# Designing a nanobody against a YdeI/OmpD-associated protein

The target was a YdeI/OmpD-associated family protein from Chloroflexota, or possibly one domain of it: MNNKLGQPVSDDLALAIQGNVQRLAMWRALRPSCQRGYVRLITEAKRPETRQRRIERVLKMTADYYQRHHQSHQETLKSSKIAS

The starting binder was a 121-residue nanobody: QVQLVESGGGLVQAGGSLRLSCAASGFTFSVWRMEWYRQAPGKEREGVASISASGHGTRYADSVKGRFTISRDNAKNTVYLQMNSLKPEDTAVYYCNVLGRDSGGYFDDYWGQGTQVTVSA

Predicted starting complex, target first:
């Protein structure tokens, strides 16, 4: 699995994303700098348990980014249709 | 105010060598990973080389592996790209990069102005 600049993500992050359609969509919505920064946070962890916690944090930050930029627009559109 | 200034580009014959430099200011250079990218006309910007803060961890694009060497001097706040055995396919604008954090806690890029490398056949 590659980021938006064609660079591979870490294998363990790839497994966490590719097994879930919604996670994959949220990851793909990140701008390239965020994808690279989040991978770097994971790969710089030296201990396995720290690495796993950073994967979980990255998944959460990815979902938070998506909600701010994509899901709130969809919720706004659904609300405007109620008036009609 | 992060500043990255590339230099050392130019025109060189195939098989030749160039050494690029990137002078960095406005941040704590010694604790950040530095990278080189390049962009040929009509193509996407691509990663070329990457070096860890300590200078011990390096990565290269397959197309330049064995020919290019990234290094850094943390005392001079400078990152280098030694380019040997140059090919016409290496013709591009070369950019220095550091990945920083924006005010929202997400990541954003800082780029230099670029330096042109032209390799003639």

The site was mostly helical and rich in arginine. It included target residues S33, C34, R36, G37, Y38, R40 and L41, the later helical residues Y65 and R68, and R31 in a loop. The nanobody met it mainly through CDR3, with framework Y37 adding a hydrogen bond to target R36.

Residues are numbered sequentially along each chain, not by an antibody scheme, and all mutations are in the binder. Every structure, and every gain or loss of binding, was computed rather than measured.

## 1. D109->L

With D109->L engineered into CDR3, the target was predicted to find the binder a looser partner. D109 had rested against target S33 and formed a salt bridge with target R36. Leucine cannot pair with an arginine's charge, which probably explains the loss, although the variant could not be placed reliably on the target.

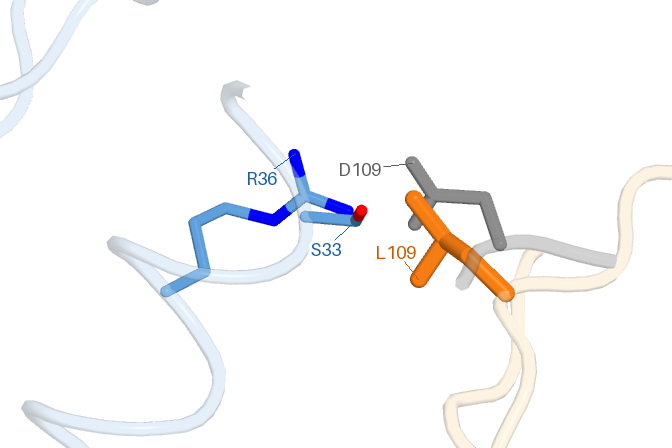
D109->L laid onto the earlier pose near target S33 and R36, with the old side chain gray, the new one orange and target residues blue. Dashes in these pictures mark polar contacts in a single prediction; a bond that most other predictions lack is treated as absent in the text.

## 2. G47->P/D102->A/F107->Y

The G47->P/D102->A/F107->Y variant was predicted to bind worse. Framework G47 had only grazed target Q7. In CDR3, D102 had paired with target R31, while F107 lay against target S33, C34, G37, Y38 and L41. The mutations constrained the framework backbone, removed an acid and put a hydroxyl on a closely packed ring. No dependable pose emerged, and none of the three could be blamed individually.

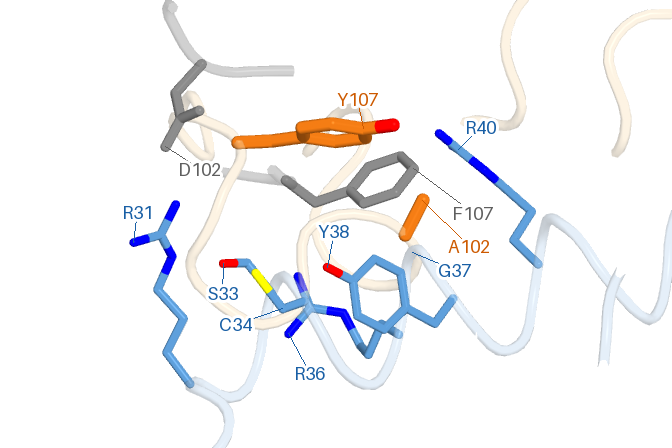
F107->Y and D102->A overlaid on the earlier pose, with target R31, C34, G37 and Y38 among the residues drawn.

## 3. F107->L

Predicted affinity following F107->L turned out lower. Besides packing against the target helix, F107 had made backbone hydrogen bonds to target R31 and S33. Leucine keeps the backbone and the hydrophobicity, yet the binding mode became uncertain. Target G37 has no side chain, so the surface there probably suits a broad, flat ring better than a smaller, branched group.

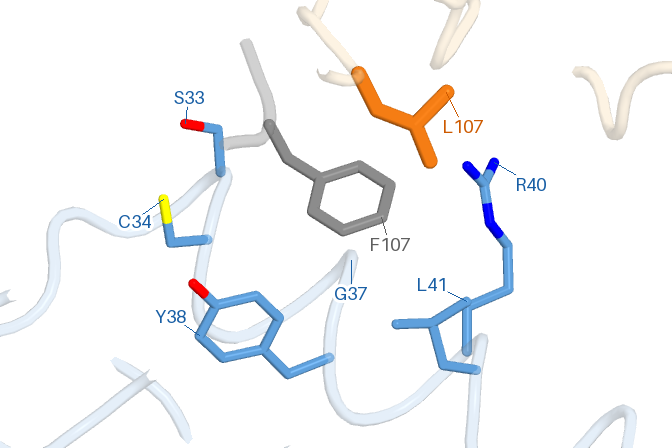
F107->L superimposed on the earlier pose beside target C34, G37, Y38 and L41.

## 4. L99->E

Introducing L99->E made the binder a looser partner in the prediction. L99, in CDR3, had packed against target S33, R36 and R40, and its replacement left no trustworthy pose. An acid might seem natural beside two arginines, but arginine also has a hydrocarbon stem. Leucine probably exploited that surface, where a partly buried charge would be costly.

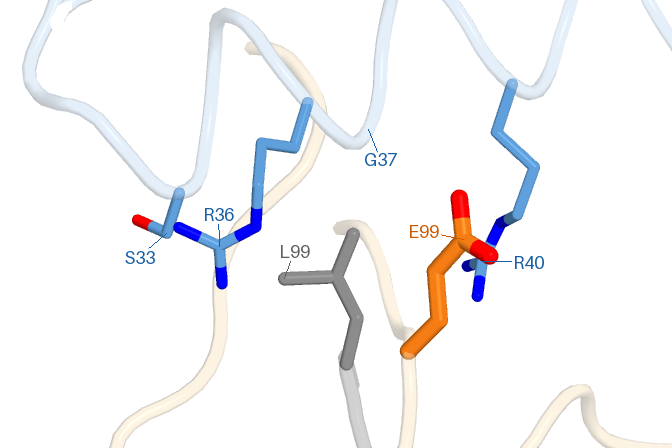
L99->E placed on the earlier pose near target S33, R36 and R40.

## 5. G104->E

The G104->E variant was predicted to bind far better and became the best design so far. G104 had made no lasting contact, whereas the glutamate formed a salt bridge with target R68. An acid plausibly suits this basic edge of the site, and replacing a flexible glycine may also have steadied CDR3.

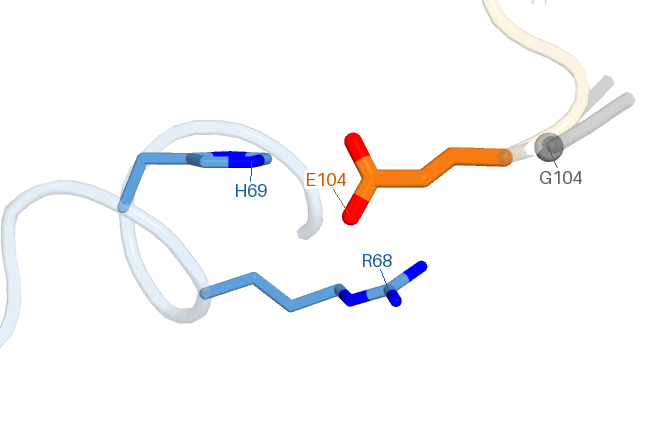
G104->E with target R68 and H69.

## 6. L99->V/F107->W/D108->E

Computed affinity after L99->V/F107->W/D108->E came out far lower. Each mutation kept the chemical class but changed the size. Valine shortened the side chain lying on target S33, R36 and R40, and tryptophan enlarged the ring over target G37. Glutamate lengthened an acid that had only brushed target R31 and S33. Poor fit is a reasonable inference, but no convincing complex was found and the mutations were not separated.

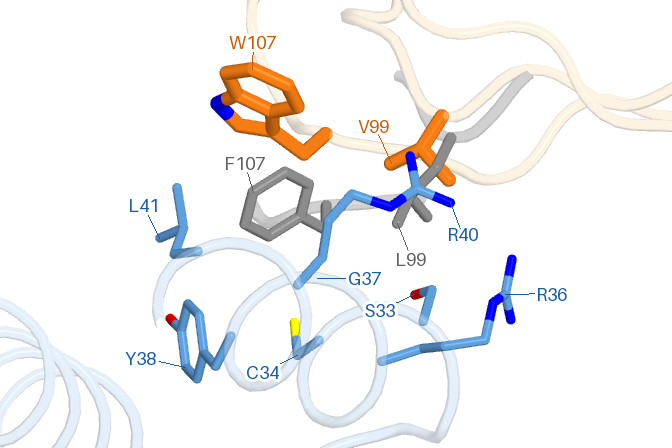
F107->W and L99->V laid onto the earlier pose along the target stretch from S33 to L41.

## 7. R101->I

Given R101->I, the binder was predicted to be a tighter partner, and this mutation was carried forward alongside E104. Neither residue at this CDR3 position touched the target consistently, so contacts did not explain the gain. Removing a positive charge may have eased the approach to an arginine-rich surface, or isoleucine may have favored a useful loop shape.

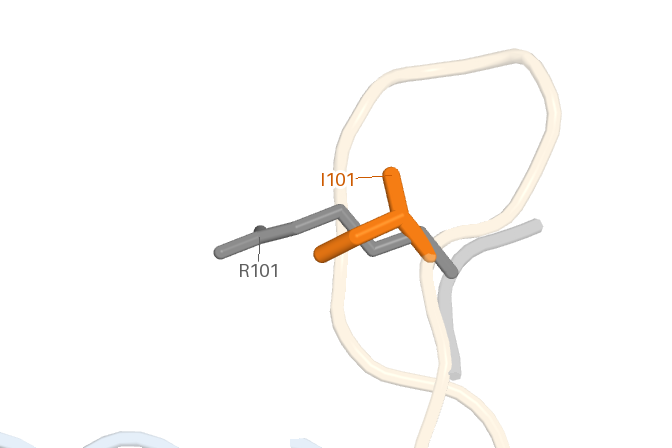
R101->I, with no target residue close enough to be drawn.

## 8. Y106->T

The Y106->T variant bound far worse in the model. Y106, in CDR3, had hydrogen-bonded to target D64 and R68 and packed against target Y65, R68 and H69. Threonine kept only the bond to R68.

Nearby, binder D102 lost its salt bridge to target R31, and E104 lost a hydrogen bond to target H69. Binder D108 took over R31, G105 bonded through its backbone to target Y38, and F107 gained packing on target S33. In this background, those gains apparently could not make up for the lost contacts.

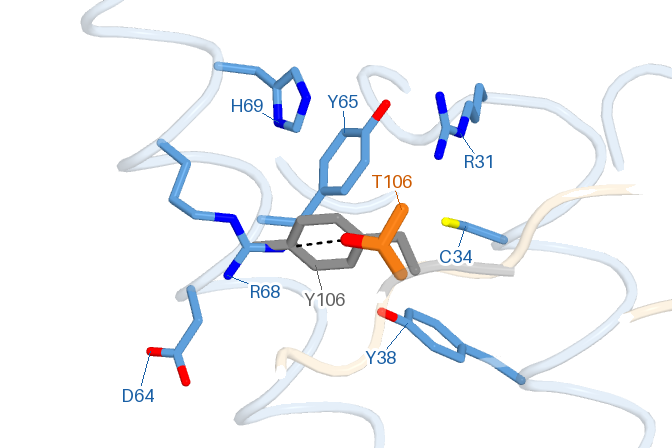
Y106->T with target D64, Y65, R68 and H69, as well as R31, C34 and Y38.

## 9. S50->D/G100->L/Y106->T

Predicted affinity following S50->D/G100->L/Y106->T turned out higher, and all three mutations entered the best design so far. Positions 50, in CDR2, and 100, in CDR3, had no steady target contact before or after. The pose shifted, however, and T106 now packed against target R31 and C34 while hydrogen-bonding to target R68.

As with Y106->T alone, binder G105 bonded to target Y38, D108 replaced D102 at target R31, and E104 let go of target H69. Binder L99 also left target R40, and binder R59 came near that like charge.

Since threonine alone had been harmful, D50, L100 or both changed the outcome, perhaps by reshaping CDR3 so that the smaller residue sat snugly.

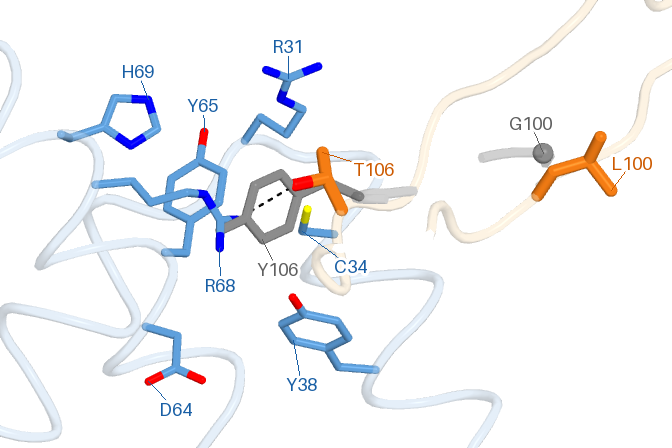
Y106->T and G100->L, with target R31, C34, Y65 and R68 among the residues shown.

## 10. I101->K/F107->R/D109->N

With I101->K/F107->R/D109->N, the binder was expected to be a far looser partner. I101 had just reached target M61, F107 had covered target C34, G37, Y38 and L41, and D109 had paired with target R36. The variant, which had no credible pose, added two positive charges and removed a negative one opposite a basic site. Repulsion and lost ring packing could both have contributed.

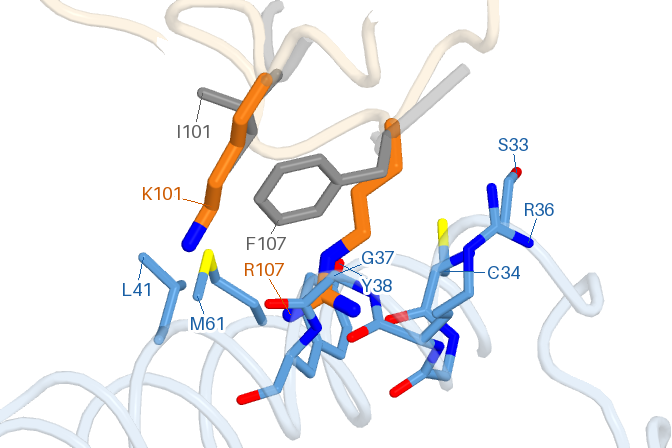
F107->R and I101->K overlaid on the earlier pose near target C34, G37, Y38, L41 and M61.

## 11. E104->G/T106->S/D108->E

The E104->G/T106->S/D108->E variant was computed to bind far worse. Glycine kept the backbone hydrogen bond to target R68 but lost glutamate's packing and salt bridge. Serine, lacking threonine's methyl group, merely skimmed target R31, C34 and R68. E108 failed to keep aspartate's salt bridge with R31. Binder F107 gained a backbone bond to R31, but that evidently did not offset weakening at three positions together.

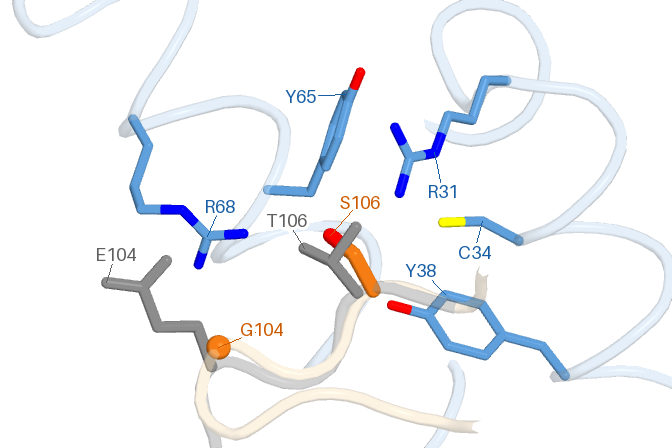
T106->S and E104->G with target R31, C34, Y38, Y65 and R68.

## 12. L99->E/G105->S/D109->G

Modelled affinity following L99->E/G105->S/D109->G was far lower, and the binder's placement was unresolved. The mutations put a charge where L99 had packed on target S33 and R36, and removed the acid paired with R36. Serine may also have crowded the spot where the G105 backbone bonded to target Y38. Mutations at 99 and 109 had already hurt singly, so the result said little about serine itself.

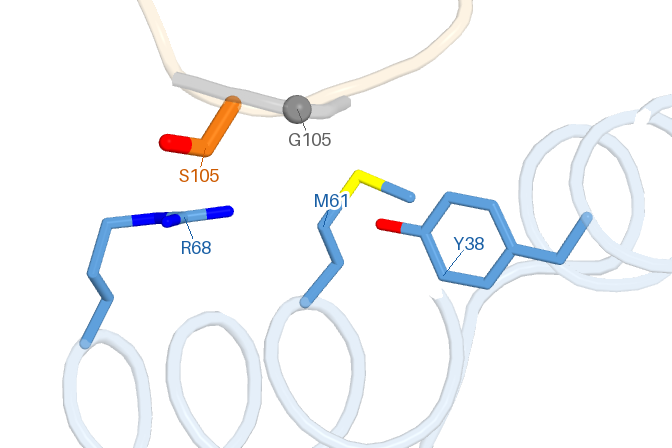
G105->S superimposed on the earlier pose near target Y38, M61 and R68.

## 13. T106->Y

Restoring tyrosine through T106->Y gave a far looser partner in the prediction. The ring packed against target M61, Y65 and R68 and kept a hydrogen bond to R68, but threonine's packing on target R31 and C34 disappeared. Binder E104 also lost its backbone bond to R68. New bonds from binder E35 and Y37 to target R36, and from the F107 backbone to target R31, did not compensate.

The preference at 106 thus depended on context: tyrosine was favored with binder S50 and G100, and threonine with D50 and L100.

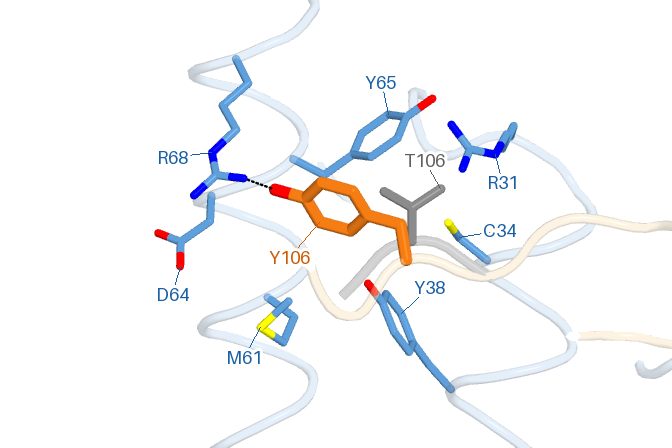
T106->Y with target R31, C34, M61, Y65 and R68.

## 14. I101->R/S103->R/T106->R

The I101->R/S103->R/T106->R variant was predicted to bind far worse. I101 and S103 had made little or no contact, but T106 had sat between target R31 and R68. Three more arginines in CDR3 probably repelled this surface, and a long one at 106 may not have fitted. Without a reliable pose, these explanations remained tentative.

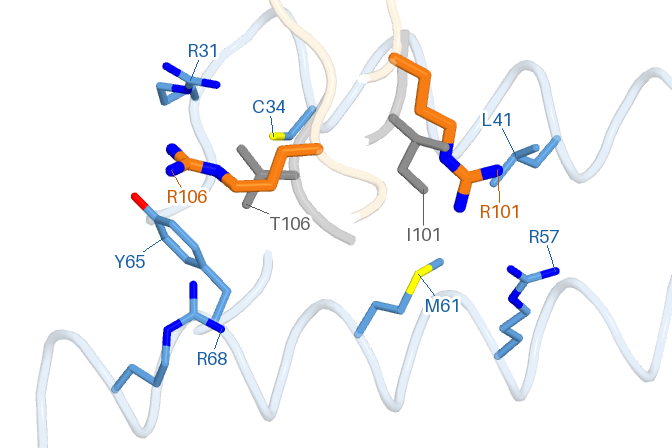
T106->R and I101->R with target R31, C34, M61 and R68 among the residues drawn.

## 15. L99->K

Predicted affinity after L99->K proved far lower, with no well-defined binding mode. Lysine brought a positive charge to where leucine had lain against target S33 and R36. Glutamate had also hurt here, so repulsion alone was an incomplete explanation. The position more likely needed an uncharged, hydrophobic side chain.

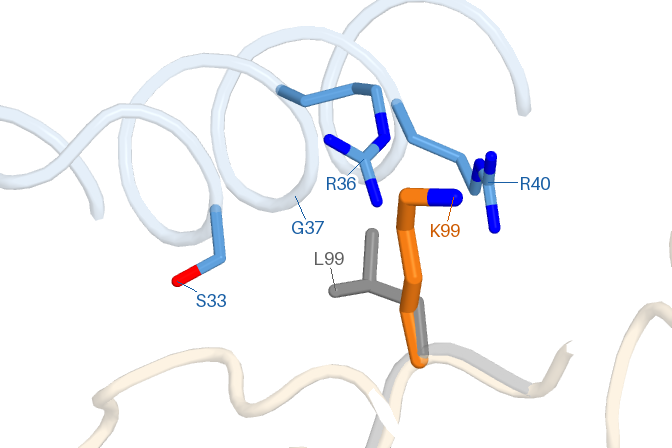
L99->K placed on the earlier pose beside target S33, R36 and R40.

## 16. E104->D

With E104->D, the target was predicted to find the binder an essentially unchanged partner, and E104 was retained. Glutamate had engaged target R68 through packing, a backbone hydrogen bond and a salt bridge, while the shorter aspartate hardly reached it. The contacts therefore did not explain the tie. Negative charge nearby, or simply a residue less flexible than glycine, may have mattered more than the salt bridge itself.

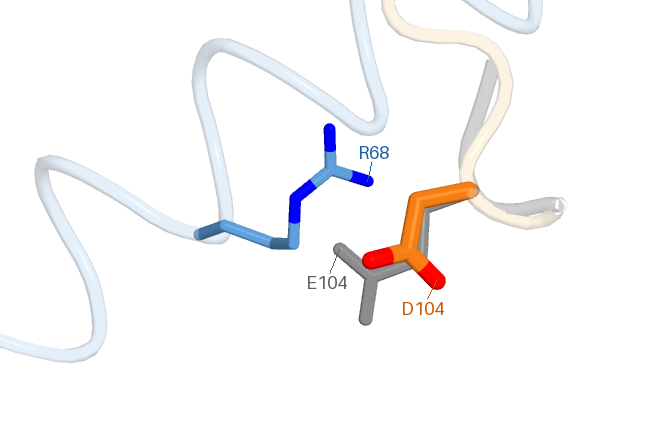
E104->D beside target R68.

## What the predictions favor

The best design overall was variant 9, carrying S50->D/G100->L/R101->I/G104->E/Y106->T: QVQLVESGGGLVQAGGSLRLSCAASGFTFSVWRMEWYRQAPGKEREGVADISASGHGTRYADSVKGRFTISRDNAKNTVYLQMNSLKPEDTAVYYCNVLLIDSEGTFDDYWGQGTQVTVSA

It was predicted to bind far better than the starting nanobody, with moderate confidence in the modelled interface.

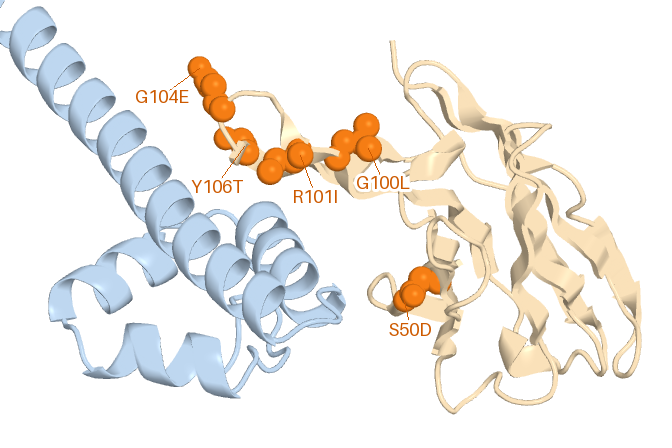
The final complex, with the target pale blue, the binder pale orange and side chains that differ from the start shown as orange spheres.

The predictions favored a CDR3 with a hydrophobic center. Binder F107 covered target C34, G37, Y38 and L41, while L99 lay against target S33 and R36. Backbone hydrogen bonds from binder G105 to target Y38 and from F107 to target S33 accompanied this packing.

Around that center, they favored acids facing the target's arginines: glutamate or aspartate at 104 near R68, D108 at R31 and D109 at R36. Outside CDR3, binder E35 paired with target R40 and binder R33 with target E44, although neither position was varied. Binder R33 and R59 both remained close to the like charge of R40.

Positions with little direct contact also counted. Isoleucine was preferred to arginine at 101, and threonine at 106 paid off only in the company of D50 and L100.

The changes to avoid, according to the predictions, were either charge at 99, trading the ring at 107 for leucine, removing the acid at 109 and adding positive charge to CDR3.